Scientist: The target is TsaE, an actinobacterial protein whose family supplies the ATPase needed to make a universal modification on certain tRNAs; this chain may be one domain of it.
Target sequence: MHLEILSESPGMTIELGKNFSKILTGGDIIIFSGELGGGKTTFISGLAGGLGVRENLSSPSFTILNQYQAGKLKLVHIDFYRLDGIDEFDNIGLDDHIYDSSSVICIEWGEKIQEYIKKDYLNICFNYIIEDGDSINKRIITFNSSNSYWDKKLAKLKKVLARVDIKYI
The binder is a nanobody, numbered straight along its chain rather than by an antibody scheme.
Starting binder: EVQLVESGGGLVQAGGSLRLSCVASGISLRYRNMAWYRQPPGNERDWVATINFGFTFYADSVKGRFTVSRDNAKNTLYLQMNSLEPEDTATYYCWDSGYRIWGQGTLVTVSS

The two are predicted to dock like this:
């Protein structure tokens, strides 16, 4: 399944993350891709708020992995931007988090590890809009799935987006 | 000016193969989020495949038969279509998410 949404502002990107969190359950894995500064962390901040995380979310580019308590769930936020090899995945205990049914896992720059992840995952891609004028705050947010698990969850997301009048193609 | 031009469509027998091309001008396709869509006769456009930042995704109806790829040197997006079925008959379009533009389309007809 494939959904593409125009986000008009950082505020809308946060609200999309919050609404997306409504379909999340423990064990879910989301891999974020797209251009640097393209809104990945902004979306994840909204997602975290929707799950009930009270802390300000910060990019784990230097810490590599941050964990947040979200009620009965745990939000695990991972950034692979600075990692150079597979051996570093063992140092952060990636398998322990991937197979933890109480964790929602958000991975930025996950291209390096996509073949390592054996579970079904969702991809969310972020792009700038390339237009004249005031497009600096606009983003294209694309949801992609090639598995039945996430296809069903994205069908639920369509219903959530319709209730808040967010359009998609 | 940014343009996408699809080509490689035609008539093919069931079980055959085709490779579609989408040549871009005015932009570099490197690292772009791009997709193939198709419009069967009298129907809406349906998503077929996506390529973004090294990820590829496919609709259930084409998974295992179709492959999306990109040649950065030729600035071209490809759709390799194998084991074609009459239900694959459609006009195929490429799409660039950042520019939000379509190509003109290329017709694929699969005969039984």
């Amino acid at each position: 399944m494939h959904l593409e949404i125009l986000s008009e502002s950082p505020g809308m990107t946060i609200e999309l993350g919050k609404n997306f969190s409504k379909i999340l359950t423990g064990g879910d894995i989301i891999i974020f891709s797209g251009e640097l500064g393209g809104g990945k962390t902004t979306f994840i901040s909204g997602l975290a708020g929707g799950l009930g995380v009270r802390e300000n979310l910060s990019s784990p580019s230097f810490t590599i992995l941050n964990q947040y308590q979200a009620g009965k769930l745990k939000l695990v936020h991972i950034d692979f931007y600075r990692l150079d090899g597979i051996d570093e995945f063992d140092n952060i205990g990636l398998d322990d988090h991937i197979y933890d049914s109480s964790s929602v896992i958000c991975i930025e720059w996950g291209e390096k590890i996509q073949e390592y992840i054996k579970k079904d995952y969702l991809n969310i891609c972020f792009n700038y809009i390339i237009e004249d004028g005031d497009s600096i705050n606009k983003r294209i947010i694309t949801f992609n799935s090639s598995n039945s698990y996430w296809d069903k969850k994205l069908a639920k997301l369509k219903k959530v987006l319709a209730r808040v009048d967010i359009k998609y193609i | 000016e940014v343009q996408l031009v699809e080509s490689g469509g035609g008539l093919v027998q069931a079980g055959g193969s085709l490779r579609l091309s989408c040549v871009a001008s005015g932009i570099s396709l490197r690292y772009r989020n791009m997709a193939w869509y198709r419009q069967p006769p009298g129907n809406e456009r349906d998503w077929v495949a996506t390529i973004n930042f090294g990820f590829t995704f496919y609709a259930d109806s084409v998974k295992g038969r179709f492959t999306v790829s990109r040649d950065n040197a030729k600035n071209t997006l490809y759709l390799q279509m194998n084991s074609l079925e009459p239900e694959d008959t459609a006009t195929y379009y490429c799409w660039d998410s950042g520019y939000r533009i379509w190509g003109q389309g290329t017709l694929v007809t699969v005969s039984s």
Where does it sit?

Colleague: On an exposed patch of strands and nearby loops. The target offers Met1, His2 and Glu4 on one strand, and Asn123, Cys125, Asn127, Ile140, Thr142 and Asn144 on others. Loop residues such as Tyr121 and Ile130 border it, and helix residues Glu111 and Gln114 lie at one side. So it is a mixed surface: greasy spots, many polar groups, and acids at Glu4 and Glu111. Structures and verdicts here are all computed; no laboratory measurement of affinity supports them.

Scientist: Consider Phe57 to Asn. Binder Phe57, in CDR2, lies against target Tyr121, Asn123, Asn144 and Ser145. Does the edit raise, lower or preserve predicted binding?

Colleague: It lowers it, so Phe57 stays. The model gives Asn57 no reliable placement. A likely reason is that asparagine is smaller and lacks the aromatic ring that covers Tyr121.

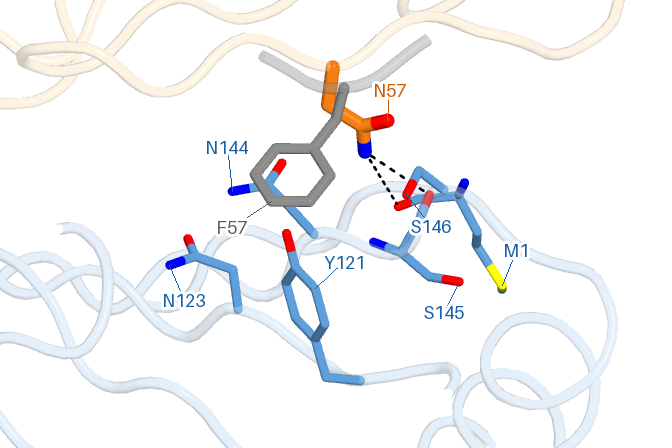
Close-up of Phe57 to Asn, with the old side chain in gray, the new one in orange and target residues, including Tyr121, Asn123 and Asn144, in blue. Each close-up shows one of several predicted models, with close polar atoms joined by dashes; the text follows the consensus of the predictions, so the two can differ.

Scientist: The next step pairs Phe57 to Trp with Tyr99 to Phe. Phe57 has the contacts just described, and Tyr99, in CDR3, rests on target Ile130. Would the pair make the predicted binding better?

Colleague: Probably not; it is predicted to look worse, and the working design is unchanged. Neither new side chain is placed with confidence. Both edits keep an aromatic ring, so aromaticity alone does not seem to be enough, but the pair can't be untangled.

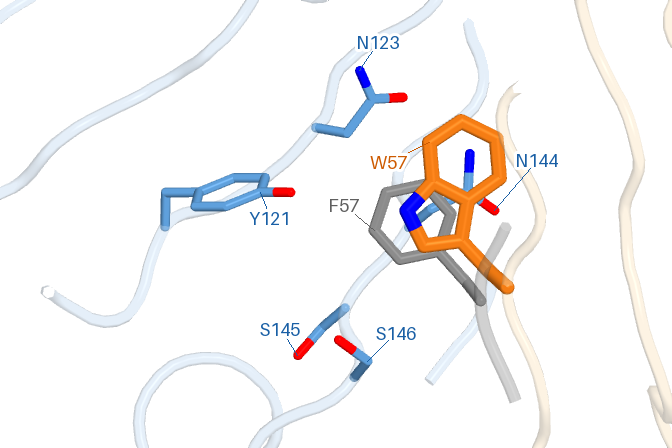
Close-up of Phe57 to Trp beside target Tyr121, Asn123, Asn144, Ser145 and Ser146.

Scientist: Now Phe53 to Pro, also in CDR2. Phe53 touches target Gly34, Glu35, Glu111 and Cys125. Which direction does the predicted affinity move?

Colleague: Upward, and Pro53 joins the working design. Oddly, Pro53 holds no lasting contact of its own. Binder Phe55 gains Asn123, while binder Asn33 loses its hydrogen bonds to Asn127 and Thr142 and its packing on Cys125. The contacts don't explain the gain.

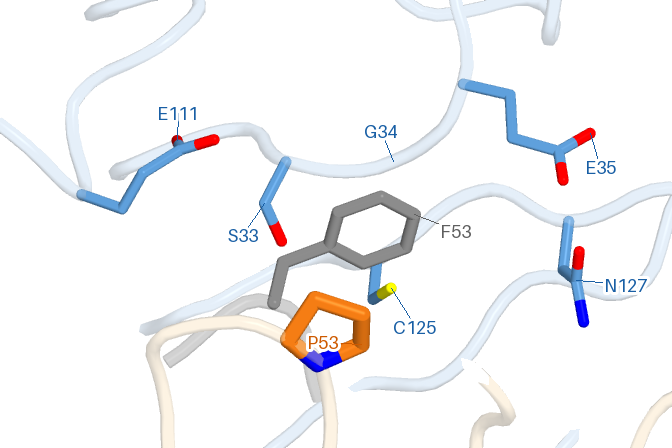
Close-up of Phe53 to Pro near target Gly34, Glu35, Glu111 and Cys125.

Scientist: Next come Asn33 to Lys and Phe57 to Leu together. Asn33, in CDR1, now only grazes target Cys125 and Asn127; Phe57 covers Asn123, Asn144 and Ser145. Is the binder predicted to bind better with them?

Colleague: No, much worse by prediction, and both are dropped. Neither replacement settles into a dependable position. Leucine has no aromatic ring and lysine adds bulk and charge, so either could plausibly hurt; the step can't say which does.

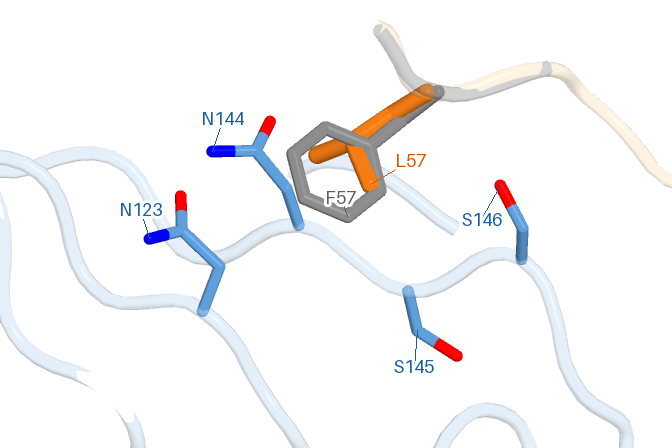
Close-up of Phe57 to Leu, with the variant laid onto the earlier design's pose, near target Asn123, Asn144, Ser145 and Ser146.

Scientist: Statement: Arg100 to Gly would impair predicted recognition of the target. True? Arg100, in CDR3, forms a salt bridge with target Glu4 and lies against Ile140.

Colleague: True; recognition is predicted to be badly impaired, so Arg100 stays. Glycine has no side chain, so it can supply neither the positive charge for Glu4 nor the cover for Ile140. That probably accounts for much of the loss.

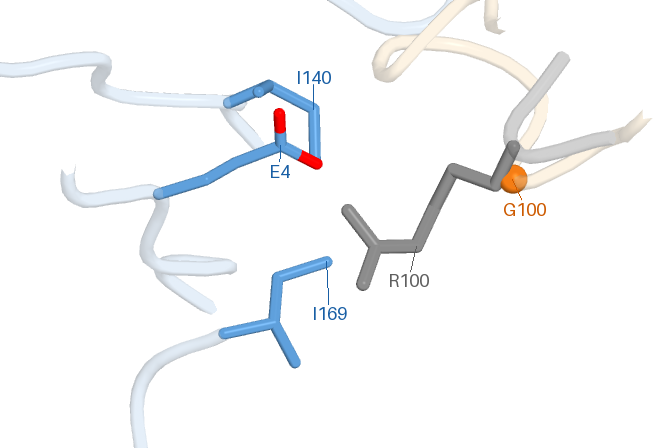
Close-up of Arg100 to Gly near target Glu4, Ile140 and Ile169.

Scientist: Consider Phe55 to Asp with Arg100 to Asn. Phe55, in CDR2, packs among target Ile31, Ser33, Glu111, Gln114 and Asn123, and Arg100 still pairs with Glu4. Do they raise, lower or preserve predicted binding?

Colleague: They lower it severely, and the working design stands. Neither new residue has a trustworthy pose. Aspartate would bring negative charge near Glu111, and asparagine lacks arginine's positive charge, so both may contribute.

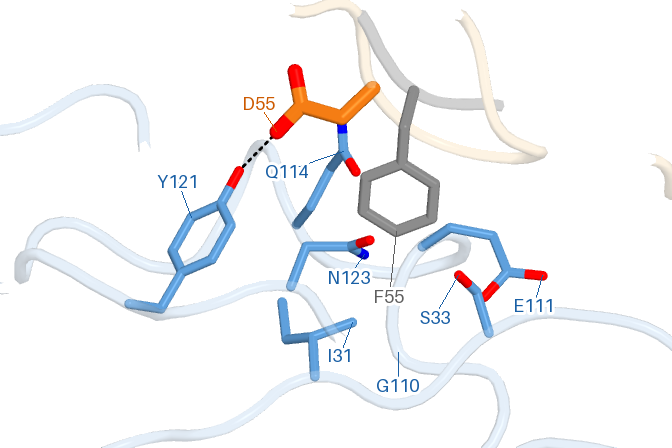
Close-up of Phe55 to Asp near target Ile31, Ser33, Glu111, Gln114 and Asn123.

Scientist: Would Thr50 to Ile plus Tyr99 to Thr make the predicted binding better? Thr50, in CDR2, hydrogen-bonds to target His2, and Tyr99 covers Ile130.

Colleague: Probably not; it looks far worse in the predictions, and neither edit is kept. The new positions are unclear. Isoleucine's side chain cannot hydrogen-bond to His2, and threonine is much smaller than tyrosine, but the blame can't be divided.

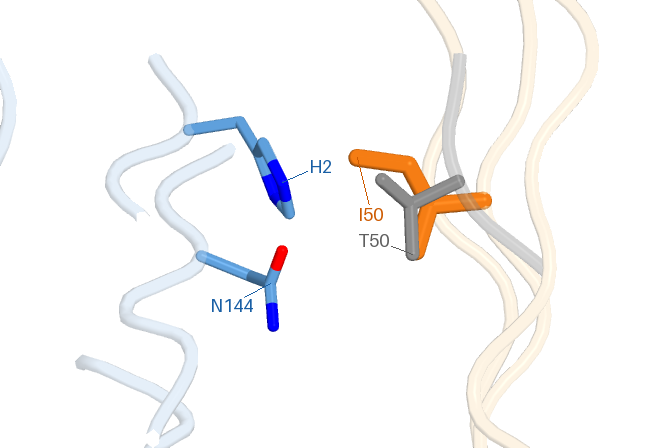
Close-up of Thr50 to Ile near target His2 and Asn144.

Scientist: Take Ser97 to Thr with Arg100 to Leu, both in CDR3. Ser97 hydrogen-bonds to target Glu4, which Arg100 also engages while touching Ile140. Which way does the predicted affinity go?

Colleague: Sharply downward, so both revert. Neither side chain is modelled with confidence. Leucine is greasy but uncharged, so losing the partner for Glu4 is a reasonable suspicion. What Thr97 contributes can't be read from this step.

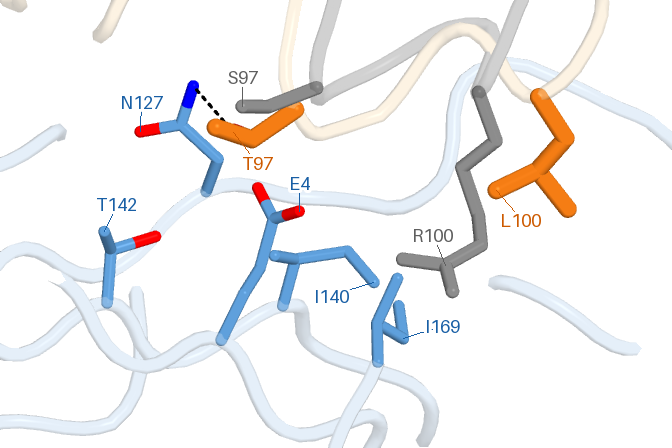
Close-up of Ser97 to Thr and Arg100 to Leu near target Glu4, Asn127, Ile140, Thr142 and Ile169.

Scientist: Is the binder predicted to do better with Asn33 to Val and Gly98 to Met? Asn33 grazes target Cys125 and Asn127; Gly98, in CDR3, shares a backbone-to-backbone hydrogen bond with Ile130.

Colleague: No, worse by prediction, and neither is carried forward. Val33 still makes only slight contact, now reaching Thr142 too. Met98 touches Asn127 and Ile130, but the backbone bond disappears. That loss may outweigh the added greasy contact, even though Asn52 gains a hydrogen bond to Asn123.

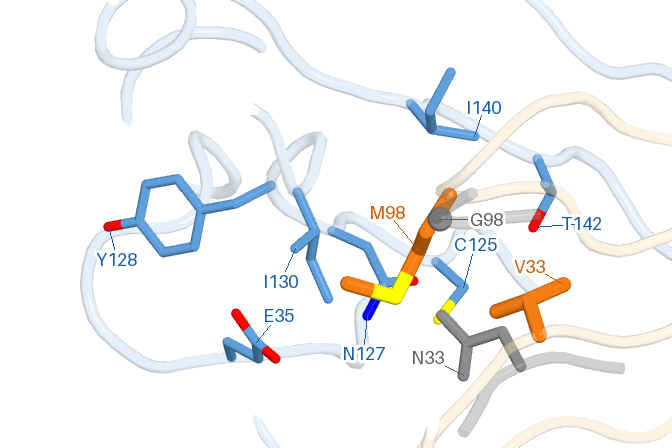
Close-up of Gly98 to Met and Asn33 to Val near target Cys125, Asn127, Ile130 and Thr142.

Scientist: Statement: Ser97 to Thr, on its own, would impair predicted recognition of the target. True? Ser97 is still bonded to target Glu4.

Colleague: Not true; recognition is predicted to improve, and Thr97 enters the working design. It gives up the Glu4 bond and packs on Asn127 and Ile140 instead, perhaps helped by threonine's extra methyl group. Binder Asn33 regains a hydrogen bond to Asn127, while Thr50 loses His2. It also makes Leu100 the likelier culprit in the earlier pairing.

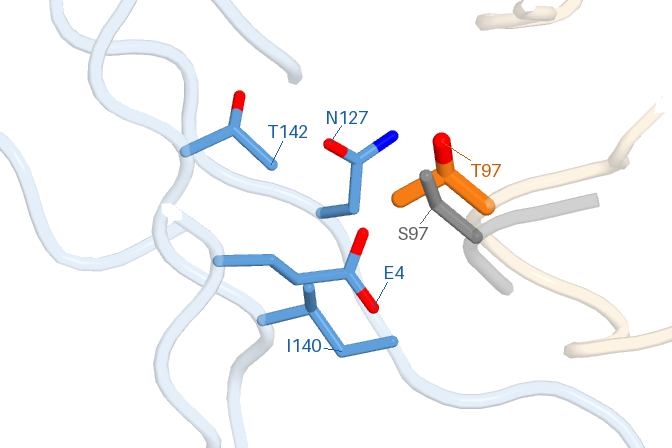
Close-up of Ser97 to Thr near target Glu4, Asn127, Ile140 and Thr142.

Scientist: Consider Phe57 to Asn again, now that the background has changed. Phe57 touches target Tyr121, Asn123, Asn144 and Ser145. Is predicted binding raised, lowered or preserved?

Colleague: Preserved, roughly, so the working design keeps Phe57. This time Asn57 is placed: its side chain hydrogen-bonds to the backbone of Ser145, and it touches Ser146. The whole pose shifts. Binder Tyr31 gains Gly34, Glu35 and Trp109, while Asn33 loses Asn127 and Tyr37 loses its bond to His2. The gains and losses may simply offset each other.

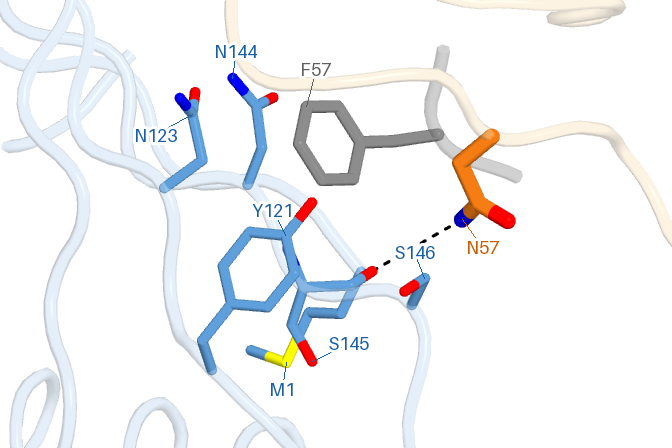
Close-up of Phe57 to Asn in the later background, near target Tyr121, Asn123, Asn144, Ser145 and Ser146.

Scientist: Would four edits together make the predicted binding better: Arg32 to Ser, Asn33 to Leu, Pro53 to Glu and Phe55 to Val? Arg32 brushes target Ile130, Asn33 hydrogen-bonds to Asn127, Pro53 skims Glu111, and Phe55 packs on Ile31, Ser33, Glu111, Gln114 and Asn123.

Colleague: Probably not; the prediction is far worse, and all four are discarded. None of the new side chains has a reliable pose. Putting a glutamate near Glu111 invites repulsion between like charges, but with four changes at once that is only one suspect.

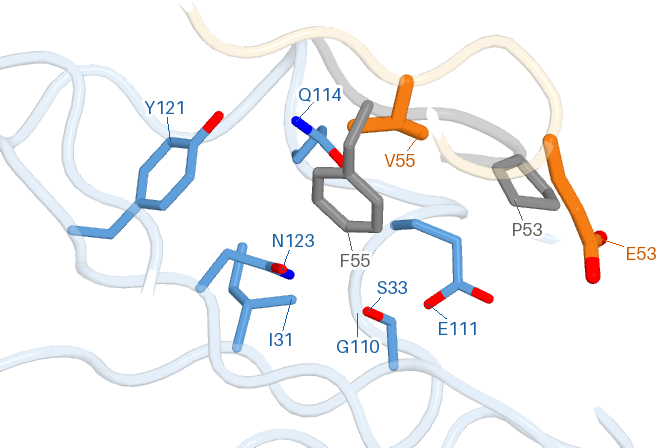
Close-up of Phe55 to Val and Pro53 to Glu near target Ile31, Ser33, Glu111, Gln114 and Asn123.

Scientist: Next, Asn52 to Asp with Tyr99 to Gly. Asn52, in CDR2, lightly meets target Asn123, Cys125 and Asn144; Tyr99 covers Ile130 and Glu131. Which direction does the predicted affinity move?

Colleague: Steeply downward, so both old residues stay. Neither replacement is confidently positioned. Glycine has no side chain to cover Ile130, which probably costs something, but the effect of Asp52 remains unknown.

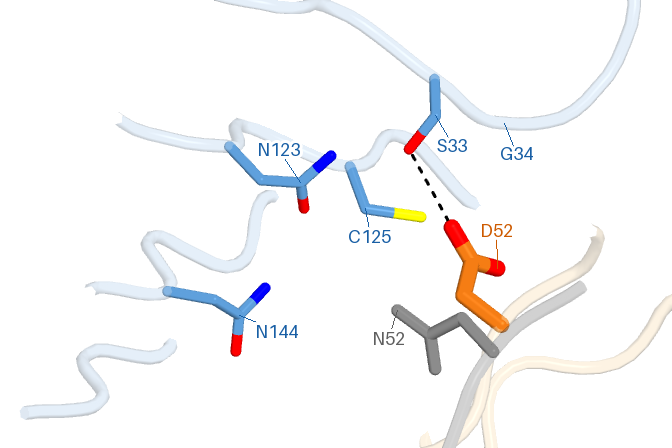
Close-up of Asn52 to Asp near target Asn123, Cys125 and Asn144.

Scientist: Is the binder predicted to bind better with Leu29 to Ile, Asn33 to Ser, Thr97 to Ser and Gly98 to Ser together? Leu29, in CDR1, has no lasting contact. Asn33 hydrogen-bonds to target Asn127, Thr97 packs on Asn127 and Ile140, and Gly98 has its backbone bond to Ile130.

Colleague: Yes, better by prediction, and all four are carried forward. Ser98 keeps the backbone bond, packs on Ile130, and adds a side-chain hydrogen bond to the backbone of Tyr128. Ser97 returns to Glu4, Ser33 only skims Asn127 and Thr142, and Ile29 touches nothing steadily. Elsewhere, Thr50 regains His2 and Asn52 bonds to Asn123. A small polar residue at 98 seems to fit, though the four effects aren't separated.

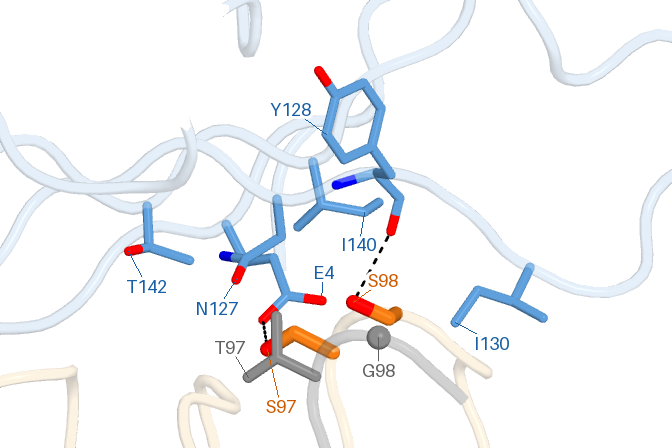
Close-up of Gly98 to Ser and Thr97 to Ser near target Glu4, Asn127, Tyr128, Ile130 and Ile140.

Scientist: Statement: Arg100 to Asp would impair predicted recognition of the target. True? Arg100 still pairs with target Glu4 and packs on Ile140.

Colleague: True; the predicted harm is large, and Arg100 remains. Asp100 finds no lasting partner, and binder Trp95 loses both Glu4 and Ile169. A new salt bridge from Arg32 to Glu35 doesn't rescue it. The likely problem is a negative charge facing the negative Glu4.

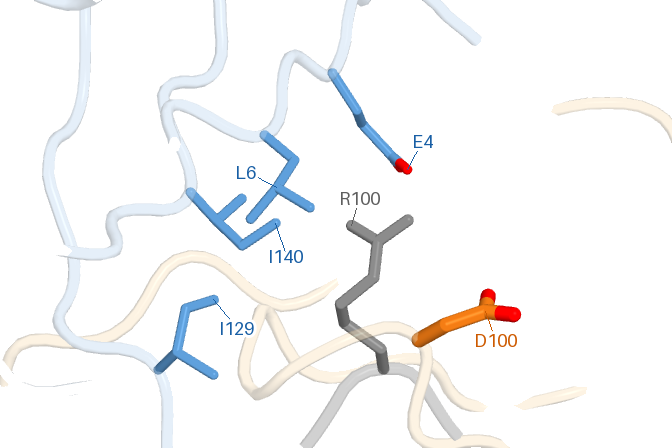
Close-up of Arg100 to Asp near target Glu4, Leu6, Ile129 and Ile140.

Scientist: Consider Phe55 to Met with Ser97 to Thr. Phe55 packs on target Ile31, Ser33, Glu111, Gln114, Tyr121 and Asn123; Ser97 hydrogen-bonds to Glu4. Is predicted binding raised, lowered or preserved?

Colleague: Raised, and both edits enter the working design. Met55 keeps Ile31, Glu111 and Asn123, a smaller set. Thr97 again packs on Asn127 and Ile140, and Ser33 hydrogen-bonds to Asn127. Gly54 loses its backbone bond to Gln114, and Trp95 loses Ile169. Thr97 helped alone before, so it may contribute here, but Met55's share is unresolved.

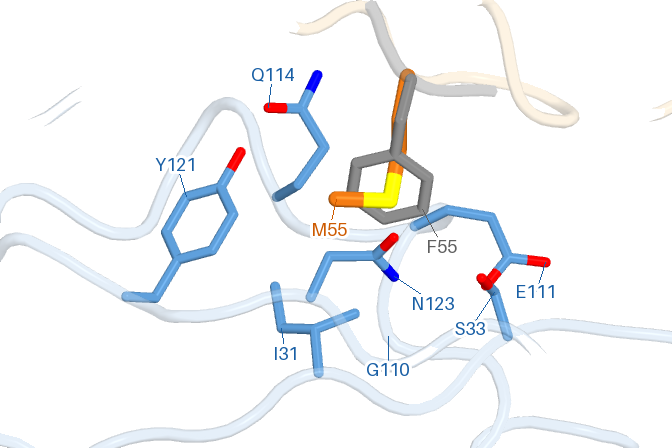
Close-up of Phe55 to Met near target Ile31, Ser33, Glu111, Gln114, Tyr121 and Asn123.

Scientist: Which design comes out best overall?

Colleague: This last one, predicted to bind far better than the start. It carries Ile29, Ser33, Pro53, Met55, Thr97 and Ser98.
Final binder: EVQLVESGGGLVQAGGSLRLSCVASGISIRYRSMAWYRQPPGNERDWVATINPGMTFYADSVKGRFTVSRDNAKNTLYLQMNSLEPEDTATYYCWDTSYRIWGQGTLVTVSS

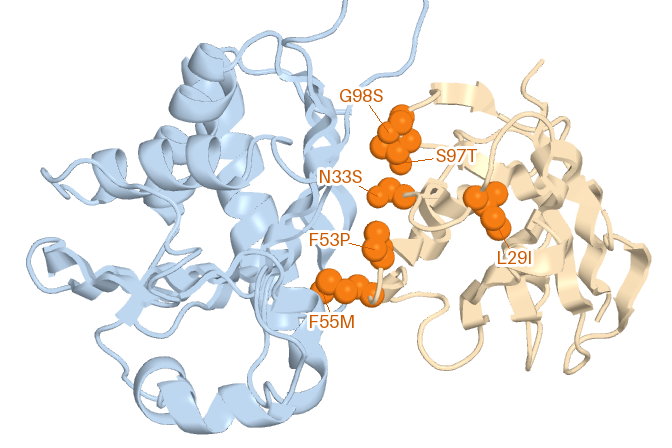
The whole final complex, with the target in pale blue, the binder in pale orange and the side chains that differ from the start as orange spheres.

Scientist: So what does this target want from a binder?

Colleague: Above all, the predictions favor a positive charge at binder position 100, facing target Glu4 and Ile140. Glycine and aspartate each fail there alone, and asparagine and leucine fail in company. At 99, keep tyrosine over Ile130; every step that replaces it does worse, though always alongside another edit.

At 97, threonine is favored for its contact with Asn127 and Ile140, with serine a workable alternative. At 98, choose something small that preserves the backbone bond to Ile130; serine looks promising, while methionine sits in a losing pair. Position 33 seems to suit a small polar residue near Asn127, since lysine, valine and leucine appear only in losing combinations.

In CDR2, position 55 wants a sizeable greasy side chain near Ile31, such as phenylalanine or methionine; aspartate and valine both appear in failed groups. Phenylalanine is the safest choice at 57, although asparagine becomes tolerable in a later background. Proline is favored at 53 for reasons the contacts don't reveal. Keeping Thr50 and Asn52 is prudent, as their replacements were tried only in losing pairs. Most of all, avoid placing acids opposite Glu4, and be wary of them near Glu111.